User: The target is the divalent-cation tolerance protein CutA from Shewanella.

Target sequence: MQNKLLLVITTLPSKESATELAKELIEKKLAACIQISAPVCSIYLWQDKVCEEQEYQLQIKCTQACYSVLEQTISQRHPYQVPEIIAIAINDGLPEYINWVNEVTST

Starting antibody Fv, numbered sequentially along each chain: VH: EVQLVESGGGLVQPGGSLRLSCAASGFNPRGNSYHWVRQAPGKGLEWVASIRIFNGETYYADSVKGRFTISADTSKNTAYLQMNSLRAEDTAVYYCARISLDYGNYFAYWGQGTLVTVSS VL: DIQMTQSPSSLSASVGDRVTITCRASQSISSYLAWYQQKPGKAPKLLIYSASSLQSGVPSRFSGSRSGTDFTLTISSLQPEDFATYYCQQNYDFPYTFGQGTKVEIK

Predicted complex (target, then binder):
């Protein structure tokens, strides 16, 4: 069974906290590459109110093997009570990129 | 307006117990944690305990582990610190602290503090 | 546990002086460092988060920097209201730890 690649998405309220978390995840070899979005407008229902907030999305490339520790680390740092942490399976990719992601992340 | 108000401090004998409360108001309901930080008279700051609201995970300084219990009641926007088997070295001003969602896990908000004195 | 060694323990300075306070972590903490100001009888006030980012409302004469595990708080031109005790704090791992504090006194 090959190491499945994942795209993990989480959102943070500031670029500074997003950058801080991204650097930690890379330094710990839990992710190979992380993009931090331009500000996005998040619209959601919380405690029966429609909320509108500016946030920053992290797009995290990692492996299934890292996911459990990655999720725990994100949860530890995340300022929200119920943080967005979701994973999308990557079905296909450039073989050299896939190999690189496996090479630079922990097992 | 964001506020943290500690209460429950006082004079207690060694081996005694005390329960501190931290009433929070004006915080973003997405906020995830409460923290207790203490300061002995004339001394520096010492982190004591933290709780994550969403899963109830708790963390303690070694100096209080097994004697103190942090808890939260989300329906009352209140955190508690149950302090058992108190010692003279637990004498301090106890602050409740919370983070701002904008800054990450940094104590942007502090209460006024409540004094706990452990003395015979 | 991560030790935060802060120096000096106290200093005397005049209004207008440049003041530098250092804090060394016993291991890597990435950028997970804060600086607090505390005046007698008051709760601490957050000045700097994520090693170098100013909290809203903090004067620009305050700055923070990182070099490896060494962190510096600088006040470029000391003002009368800056006479206080300053603490660094890491929030990289539990237990969170503070430096011992630096008391800045009027000369």
């Amino acid at each position: 069974m090959q190491n499945k690649l994942l795209l993990v998405i989480t959102t943070l309220p500031s670029k500074e906290s997003a950058t801080e978390l991204a650097k930690e995840l890379i330094e710990k070899k839990l992710a190979a590459c992380i993009q931090i979005s331009a500000p996005v407008c998040s619209i959601y229902l919380w405690q029966d109110k429609v909320c509108e907030e500016q946030e920053y999305q992290l797009q995290i490339k990692c492996t299934q093997a890292c996911y459990s520790v990655l999720e725990q680390t994100i949860s530890q740092r995340h300022p929200y009570q119920v943080p967005e942490i979701i994973a999308i399976a990557i079905n296909d990719g450039l073989p050299e990129y896939i190999n690189w992601v496996n090479e630079v992340t922990s097992t | 307006e964001v506020q943290l108000v500690e209460s429950g401090g006082g004079l207690v004998q060694p081996g005694g117990s005390l329960r501190l409360s931290c009433a929070a108001s004006g915080f973003n309901p997405r906020g995830n944690s409460y923290h207790w930080v203490r300061q002995a008279p004339g001394k520096g700051l010492e982190w004591v305990a933290s709780i994550r609201i969403f899963n109830g995970e708790t963390y303690y300084a070694d100096s209080v582990k097994g004697r103190f219990t942090i808890s939260a009641d989300t329906s009352k926007n209140t955190a508690y610190l149950q302090m058992n088997s108190l010692r003279a070295e637990d004498t301090a001003v106890y602050y409740c602290a919370r983070i701002s969602l904008d800054y990450g896990n940094y104590f942007a908000y502090w209460g006024q503090g409540t004094l706990v004195t452990v003395s015979s | 546990d991560i030790q935060m060694t802060q120096s000096p323990s106290s200093l005397s300075a005049s209004v207008g002086d440049r003041v530098t306070i250092t804090c060394r972590a016993s291991q890597s903490i990435s950028s997970y460092l804060a600086w607090y100001q505390q005046k007698p009888g008051k709760a601490p006030k957050l000045l700097i988060y994520s090693a170098s980012s100013l909290q809203s409302g903090v004067p620009s004469r305050f700055s923070g920097s990182r070099s490896g595990t060494d962190f510096t708080l600088t006040i470029s031109s000391l003002q009368p209201e800056d006479f206080a005790t300053y603490y660094c704090q890491q929030n990289y791992d539990f237990p969170y730890t503070f430096g011992q504090g630096t008391k800045v006194e009027i000369k």

All structures and changes in binding here come from computation, not from measurement.

What happens with H:F54W in CDR-H2, together with H:I99V and H:G104T in CDR-H3?

Expert: The variant is a poorer predicted binder than the start. Originally, H:F54 rests against the target's Q81, while H:I99 and H:G104 only graze its P79 and S17. The variant cannot be placed reliably on the target, so its contacts offer no explanation. The starting design remains the running best.

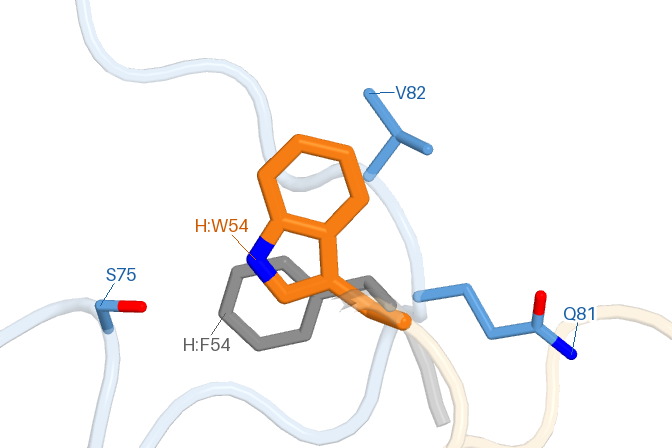
Close-up of H:F54W near S75, Q81 and V82, with the old side chain gray, the new one orange and target residues blue. Throughout, dashed lines are the polar contacts of just the one model drawn; only those that persist from model to model count as bonds in the text.

User: What about L:S30L in CDR-L1?

Expert: This is a predicted gain, and it becomes the running best. The serine hydrogen-bonds to the target's E27, whereas leucine lies against both E24 and E27. Glutamate has a nonpolar stretch beneath its charged tip, and covering that may be worth more than an exposed hydrogen bond.

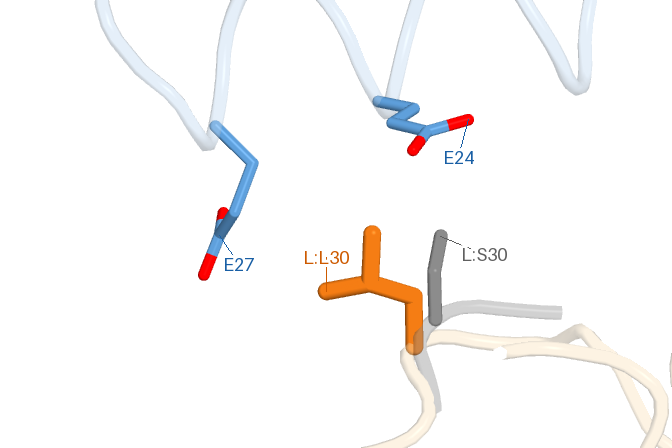
L:S30L beside target residues E24 and E27.

User: And L:L30K with L:Y32R, in the same loop?

Expert: The modelled interface deteriorates sharply, so neither is kept. The substitutions remove the leucine's packing and a tyrosine that lies against the target's E20, E24 and R77, hydrogen-bonding to E24 and the E20 backbone. No dependable pose emerges. Positive charges look like natural partners for this acidic helix, but they may be unable to replace the close fit of those side chains.

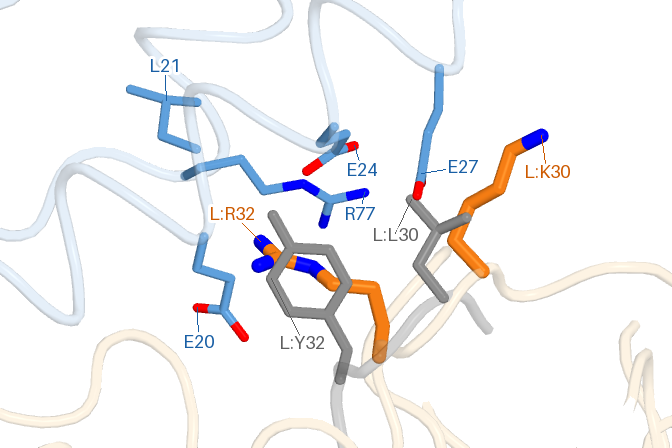
L:Y32R and L:L30K with target residues E20, L21, E24, E27 and R77.

User: How do H:I53Q and H:F54Y fare in CDR-H2?

Expert: Predicted binding is essentially unchanged. Both positions still lean on the target's Q81, and the tyrosine also reaches V82 and P83. That wider contact brings no net advantage, and the running best stays as it is.

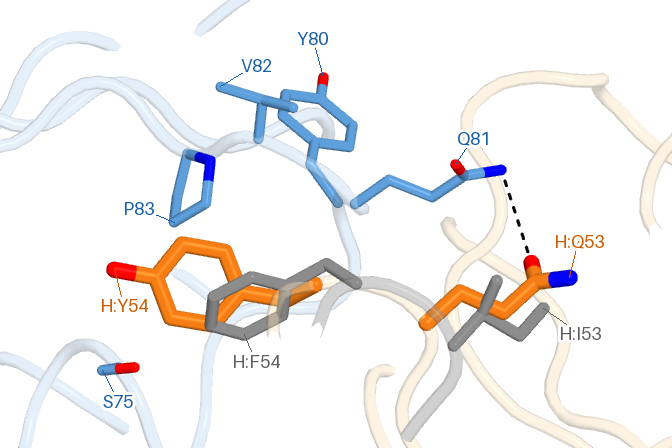
H:F54Y and H:I53Q near target residues Y80, Q81, V82 and P83.

User: What does H:F107L do in CDR-H3?

Expert: The modelled interface holds about level. Neither phenylalanine nor leucine touches the target consistently, which probably explains why the smaller side chain is tolerated. It is not carried forward.

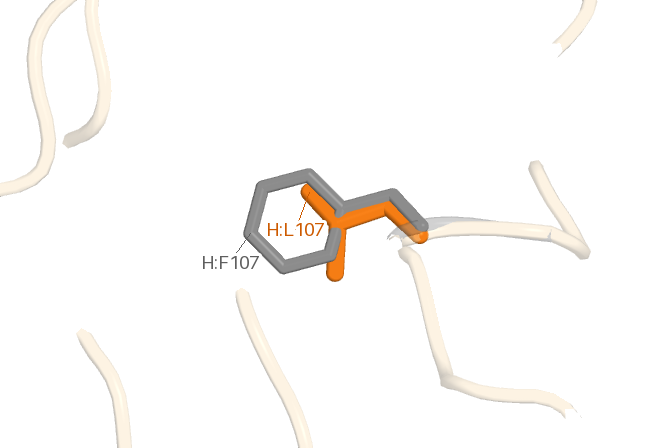
H:F107L, with no target residue close enough to be drawn.

User: What about H:N28H in CDR-H1, paired with H:F54R?

Expert: The pair is expected to enhance affinity and joins the running best. The asparagine only brushes the target's E53, while histidine packs against it and forms a hydrogen bond. H:R54 keeps the Q81 contact and hydrogen-bonds to the backbone of S75 and Y80, as suits a long side chain with several donors. Nearby, H:R30 gains a bond to the V82 backbone and H:N32 loses one to the Y80 backbone. Either substitution, or both, could be responsible.

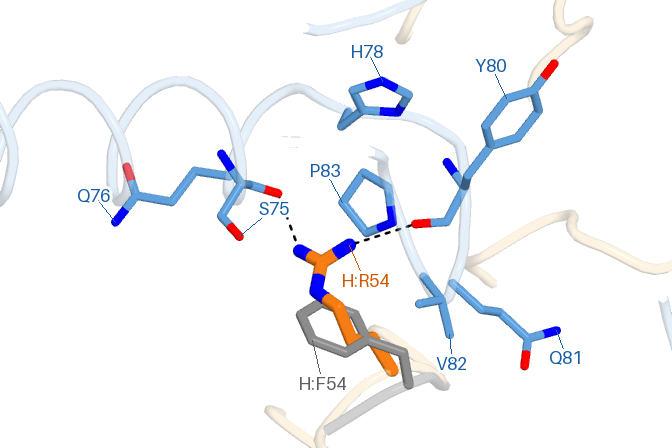
H:F54R among target residues S75, Y80, Q81 and V82.

User: What if H:G31V, H:I53P and H:L101K change all three heavy-chain loops at once?

Expert: The modelled interface improves, and all three are carried forward. Valine packs on the target's Y80, replacing glycine's backbone bond to Q81. Proline gives up isoleucine's contact with Q81. Lysine, probably through its long hydrocarbon stem, keeps leucine's contacts with P13 and Y80, though not P79.

Neighbors adjust too: H:H28 reaches Y80, H:I99 meets P79 and H:N32 bonds to Q81. Meanwhile H:P29 loses its bond to Q81, and H:N32 releases P79 and Y80. This redistribution cannot be credited to any single substitution.

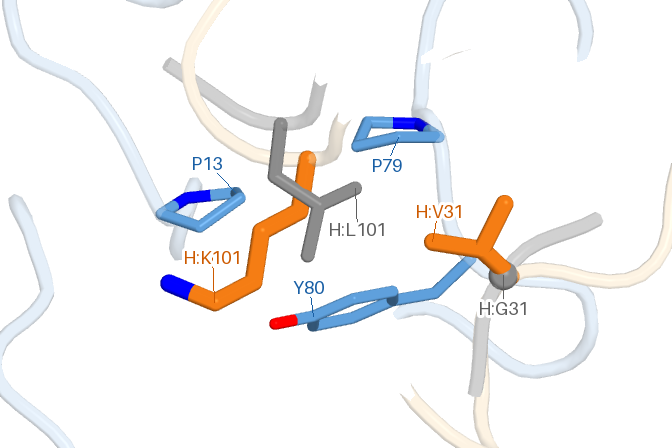
H:L101K and H:G31V with target residues P13, P79 and Y80.

User: How about H:K101T and H:Y106R in CDR-H3, plus L:N91D in CDR-L3?

Expert: The result is a large predicted loss, and the variant is dropped. Threonine keeps the target's P13 and makes a backbone bond to S14, but no longer reaches Y80. H:R106 forms a salt bridge with E20, replacing tyrosine's hydrogen bond and packing. L:D91 scarcely meets R77, to which the asparagine's backbone was bonded. H:R30 gains a salt bridge with E55, but H:G104, H:N105 and L:L30 lose contacts with S17, Q76 and E27, respectively.

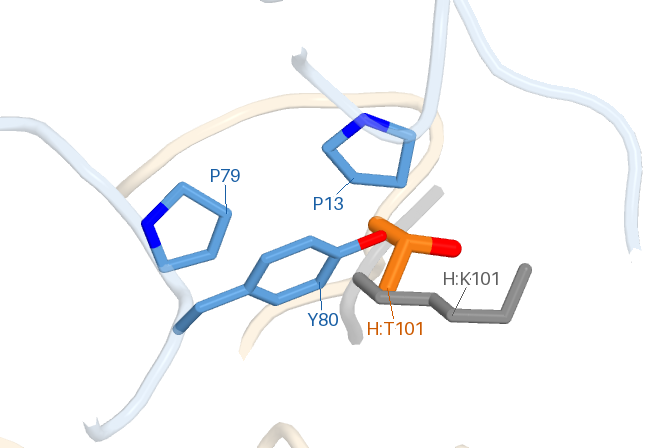
H:K101T near target residues P13, P79 and Y80.

User: And H:Y106R alone?

Expert: It is predicted to impair binding severely and is not kept. The tyrosine's hold on the target's E20 disappears, and arginine finds no stable partner. The antibody shifts, gaining salt bridges from H:R30 to E55 and L:R66 to E27, but losing the H:N32 bond to Q81 and packing on P79 and P13. A nearby opposite charge evidently does not guarantee a salt bridge.

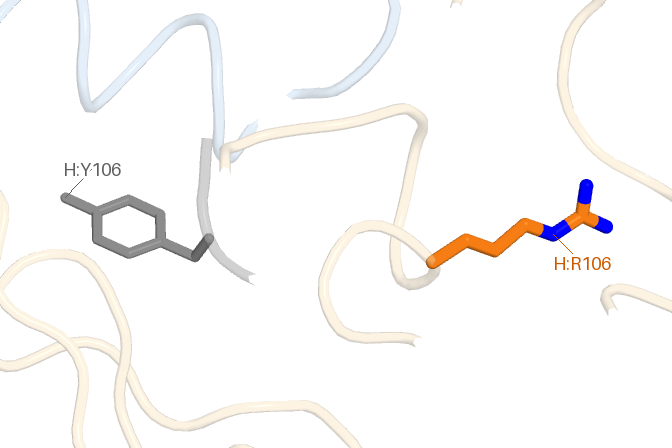
H:Y106R, with the old binder laid onto the new pose and no target residue close enough to be drawn.

User: What about H:K101T with L:N91D, leaving H:Y106 in place?

Expert: This is a much poorer predicted binder, leaving the running best unchanged. Before the substitutions, H:K101 packs against the target's P13 and Y80, and the L:N91 backbone bonds to R77. Afterwards there is no trustworthy pose to inspect. Threonine may be too short for that patch, but this pair cannot separate its effect from the aspartate's.

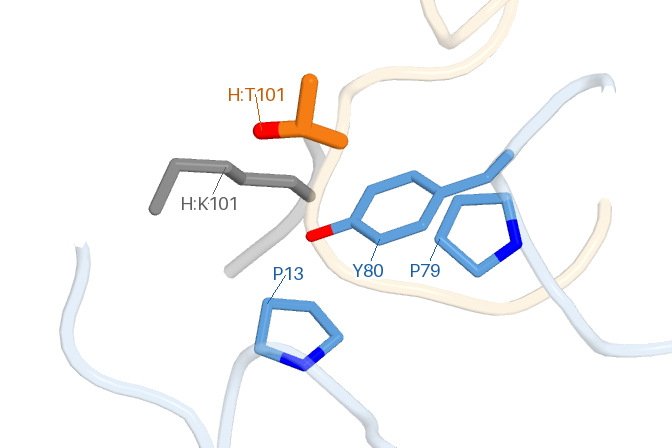
H:K101T alongside target residues P13, P79 and Y80.

User: What follows from H:G104A and L:Y32I?

Expert: They are expected to reduce affinity, so both are set aside. Alanine touches the target's P79 but lacks glycine's backbone bond to S17. Isoleucine retains only E20, losing the tyrosine's contacts with E24 and R77. H:N105 trades its bonds to the Q76 and R77 backbone for one to E20, and H:K101 leaves Y80. An aliphatic group probably cannot stand in for tyrosine's ring and hydroxyl, although the alanine may contribute.

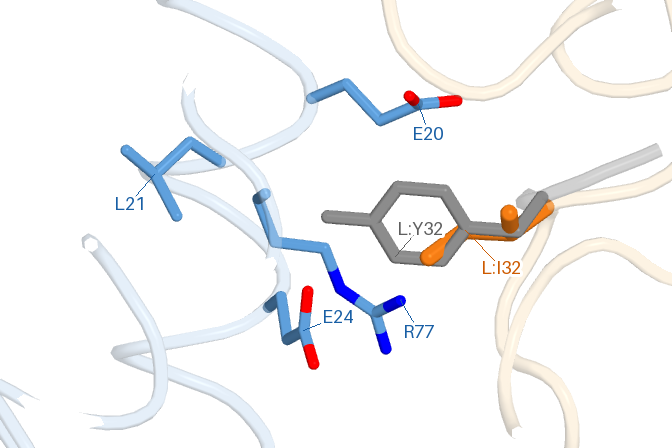
L:Y32I with target residues E20, L21, E24 and R77.

User: What if H:K101L restores the leucine, along with H:Y103T?

Expert: That gives a predicted loss, and the running best stands. Leucine regains the target's P79 while keeping P13 and Y80, and threonine loses the tyrosine's faint touch on S17. CDR-H1 reverts toward its earlier contacts: H:N32 returns to P79 and Y80 and H:R30 pairs with E55, while H:H28 and H:V31 leave Y80 and H:R30 releases V82. That rearrangement may matter, but the contacts single out neither substitution.

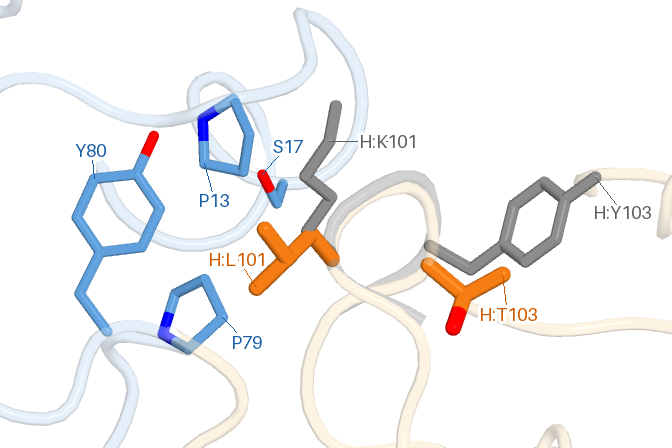
H:K101L and H:Y103T near target residues P13, S17, P79 and Y80.

User: And H:Y106R together with L:N91D?

Expert: This combination is predicted to improve binding and becomes the running best. H:R106 replaces the tyrosine's contacts with a salt bridge to the target's E20, and L:D91 preserves the backbone bond to R77. L:S31 gains a bond to E20, while H:N105 loses one to the R77 backbone.

Since H:Y106R alone fares so badly, its value depends on L:N91D. The aspartate may balance or orient the arginine, though that is an inference. The earlier triple variant differs from this one only by H:K101T, which pins its large predicted loss on the threonine in this setting.

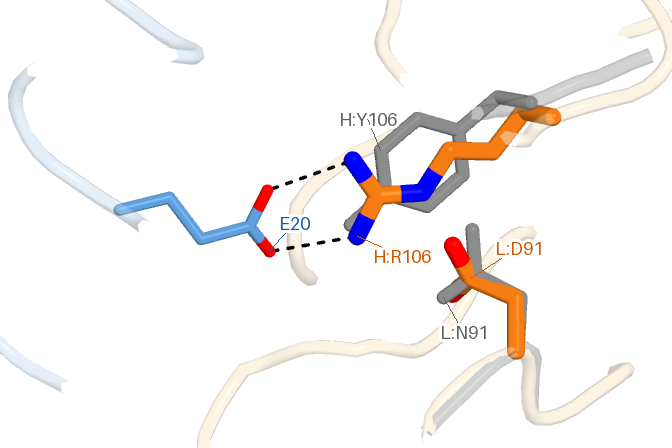
H:Y106R and L:N91D with target residue E20.

User: What does L:S50D do in CDR-L2?

Expert: The modelled interface deteriorates greatly, and serine stays. Its hydroxyl hydrogen-bonds to the target's E20, whereas the aspartate variant has no reliable pose. The likely cause is that a hydrogen-bond donor gives way to a negative charge close to E20 and E16.

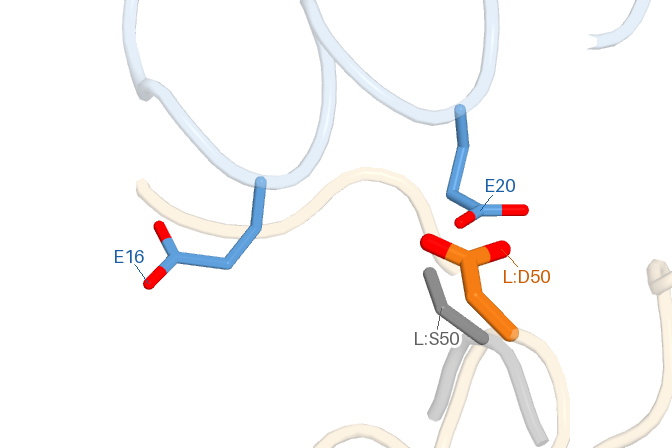
L:S50D beside target residues E16 and E20.

User: How do H:P29N and H:R30E fare in CDR-H1?

Expert: They bring a steep predicted loss and are discarded. H:P29 rests on the target's W46, while H:R30 lies against Y44, W46 and Y80 and bonds to the backbone of Q81 and V82. Their replacements merely skim Q81, and H:H28 also loses E53 and Y80. Arginine's flat, positive tip suits aromatic rings, whereas glutamate may be repelled by E53 and E55. Losing proline's rigidity could also unsettle the loop.

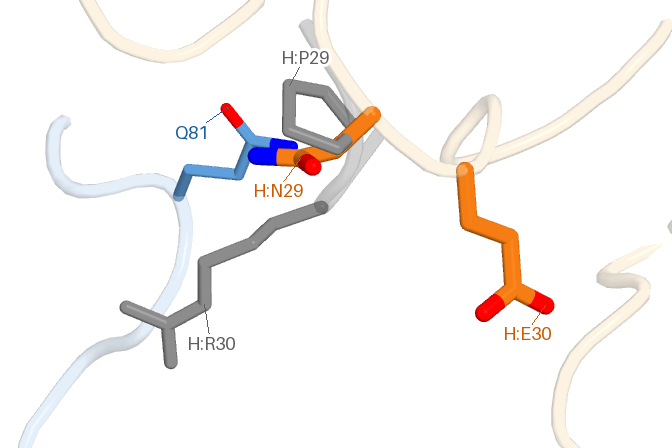
H:R30E and H:P29N near target residue Q81, with the old binder laid onto the new pose.

User: Which design is best overall?

Expert: It is the one carrying H:N28H, H:G31V, H:I53P, H:F54R, H:L101K, H:Y106R, L:S30L and L:N91D. It is a far better predicted binder than the start, with moderate confidence in its modelled interface.

Its sequence: VH: EVQLVESGGGLVQPGGSLRLSCAASGFHPRVNSYHWVRQAPGKGLEWVASIRPRNGETYYADSVKGRFTISADTSKNTAYLQMNSLRAEDTAVYYCARISKDYGNRFAYWGQGTLVTVSS VL: DIQMTQSPSSLSASVGDRVTITCRASQSILSYLAWYQQKPGKAPKLLIYSASSLQSGVPSRFSGSRSGTDFTLTISSLQPEDFATYYCQQDYDFPYTFGQGTKVEIK

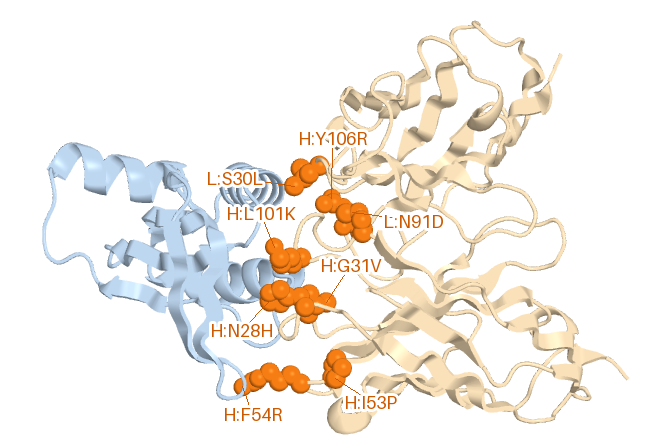
The whole final complex, with the target pale blue, the binder pale orange and side chains that differ from the start as orange spheres.

User: What does this target want from a binder?

Expert: At the target's aromatic patch of Y44, W46 and Y80, the predictions favor keeping H:P29 and H:R30. They also favor a long side chain such as H:K101 across P13 and Y80. H:H28 against E53 and H:R54 against Q81 and V82 are supported as a pair.

Along the acidic helix, they favor packing combined with hydrogen bonds: leucine at L:30, tyrosine at L:32 and serine at L:50. Arginine at H:106 suits E20 when L:D91 accompanies it, while tyrosine does better alongside L:N91. Glycine at H:104 looks safest, though it is never changed alone.

The predictions argue against a negative charge at L:50, threonine at H:101, and replacing the packing residues at H:29 and H:30 or at L:30 and L:32. Added charges are favored only where the surrounding side chains support them and the neighboring packing survives.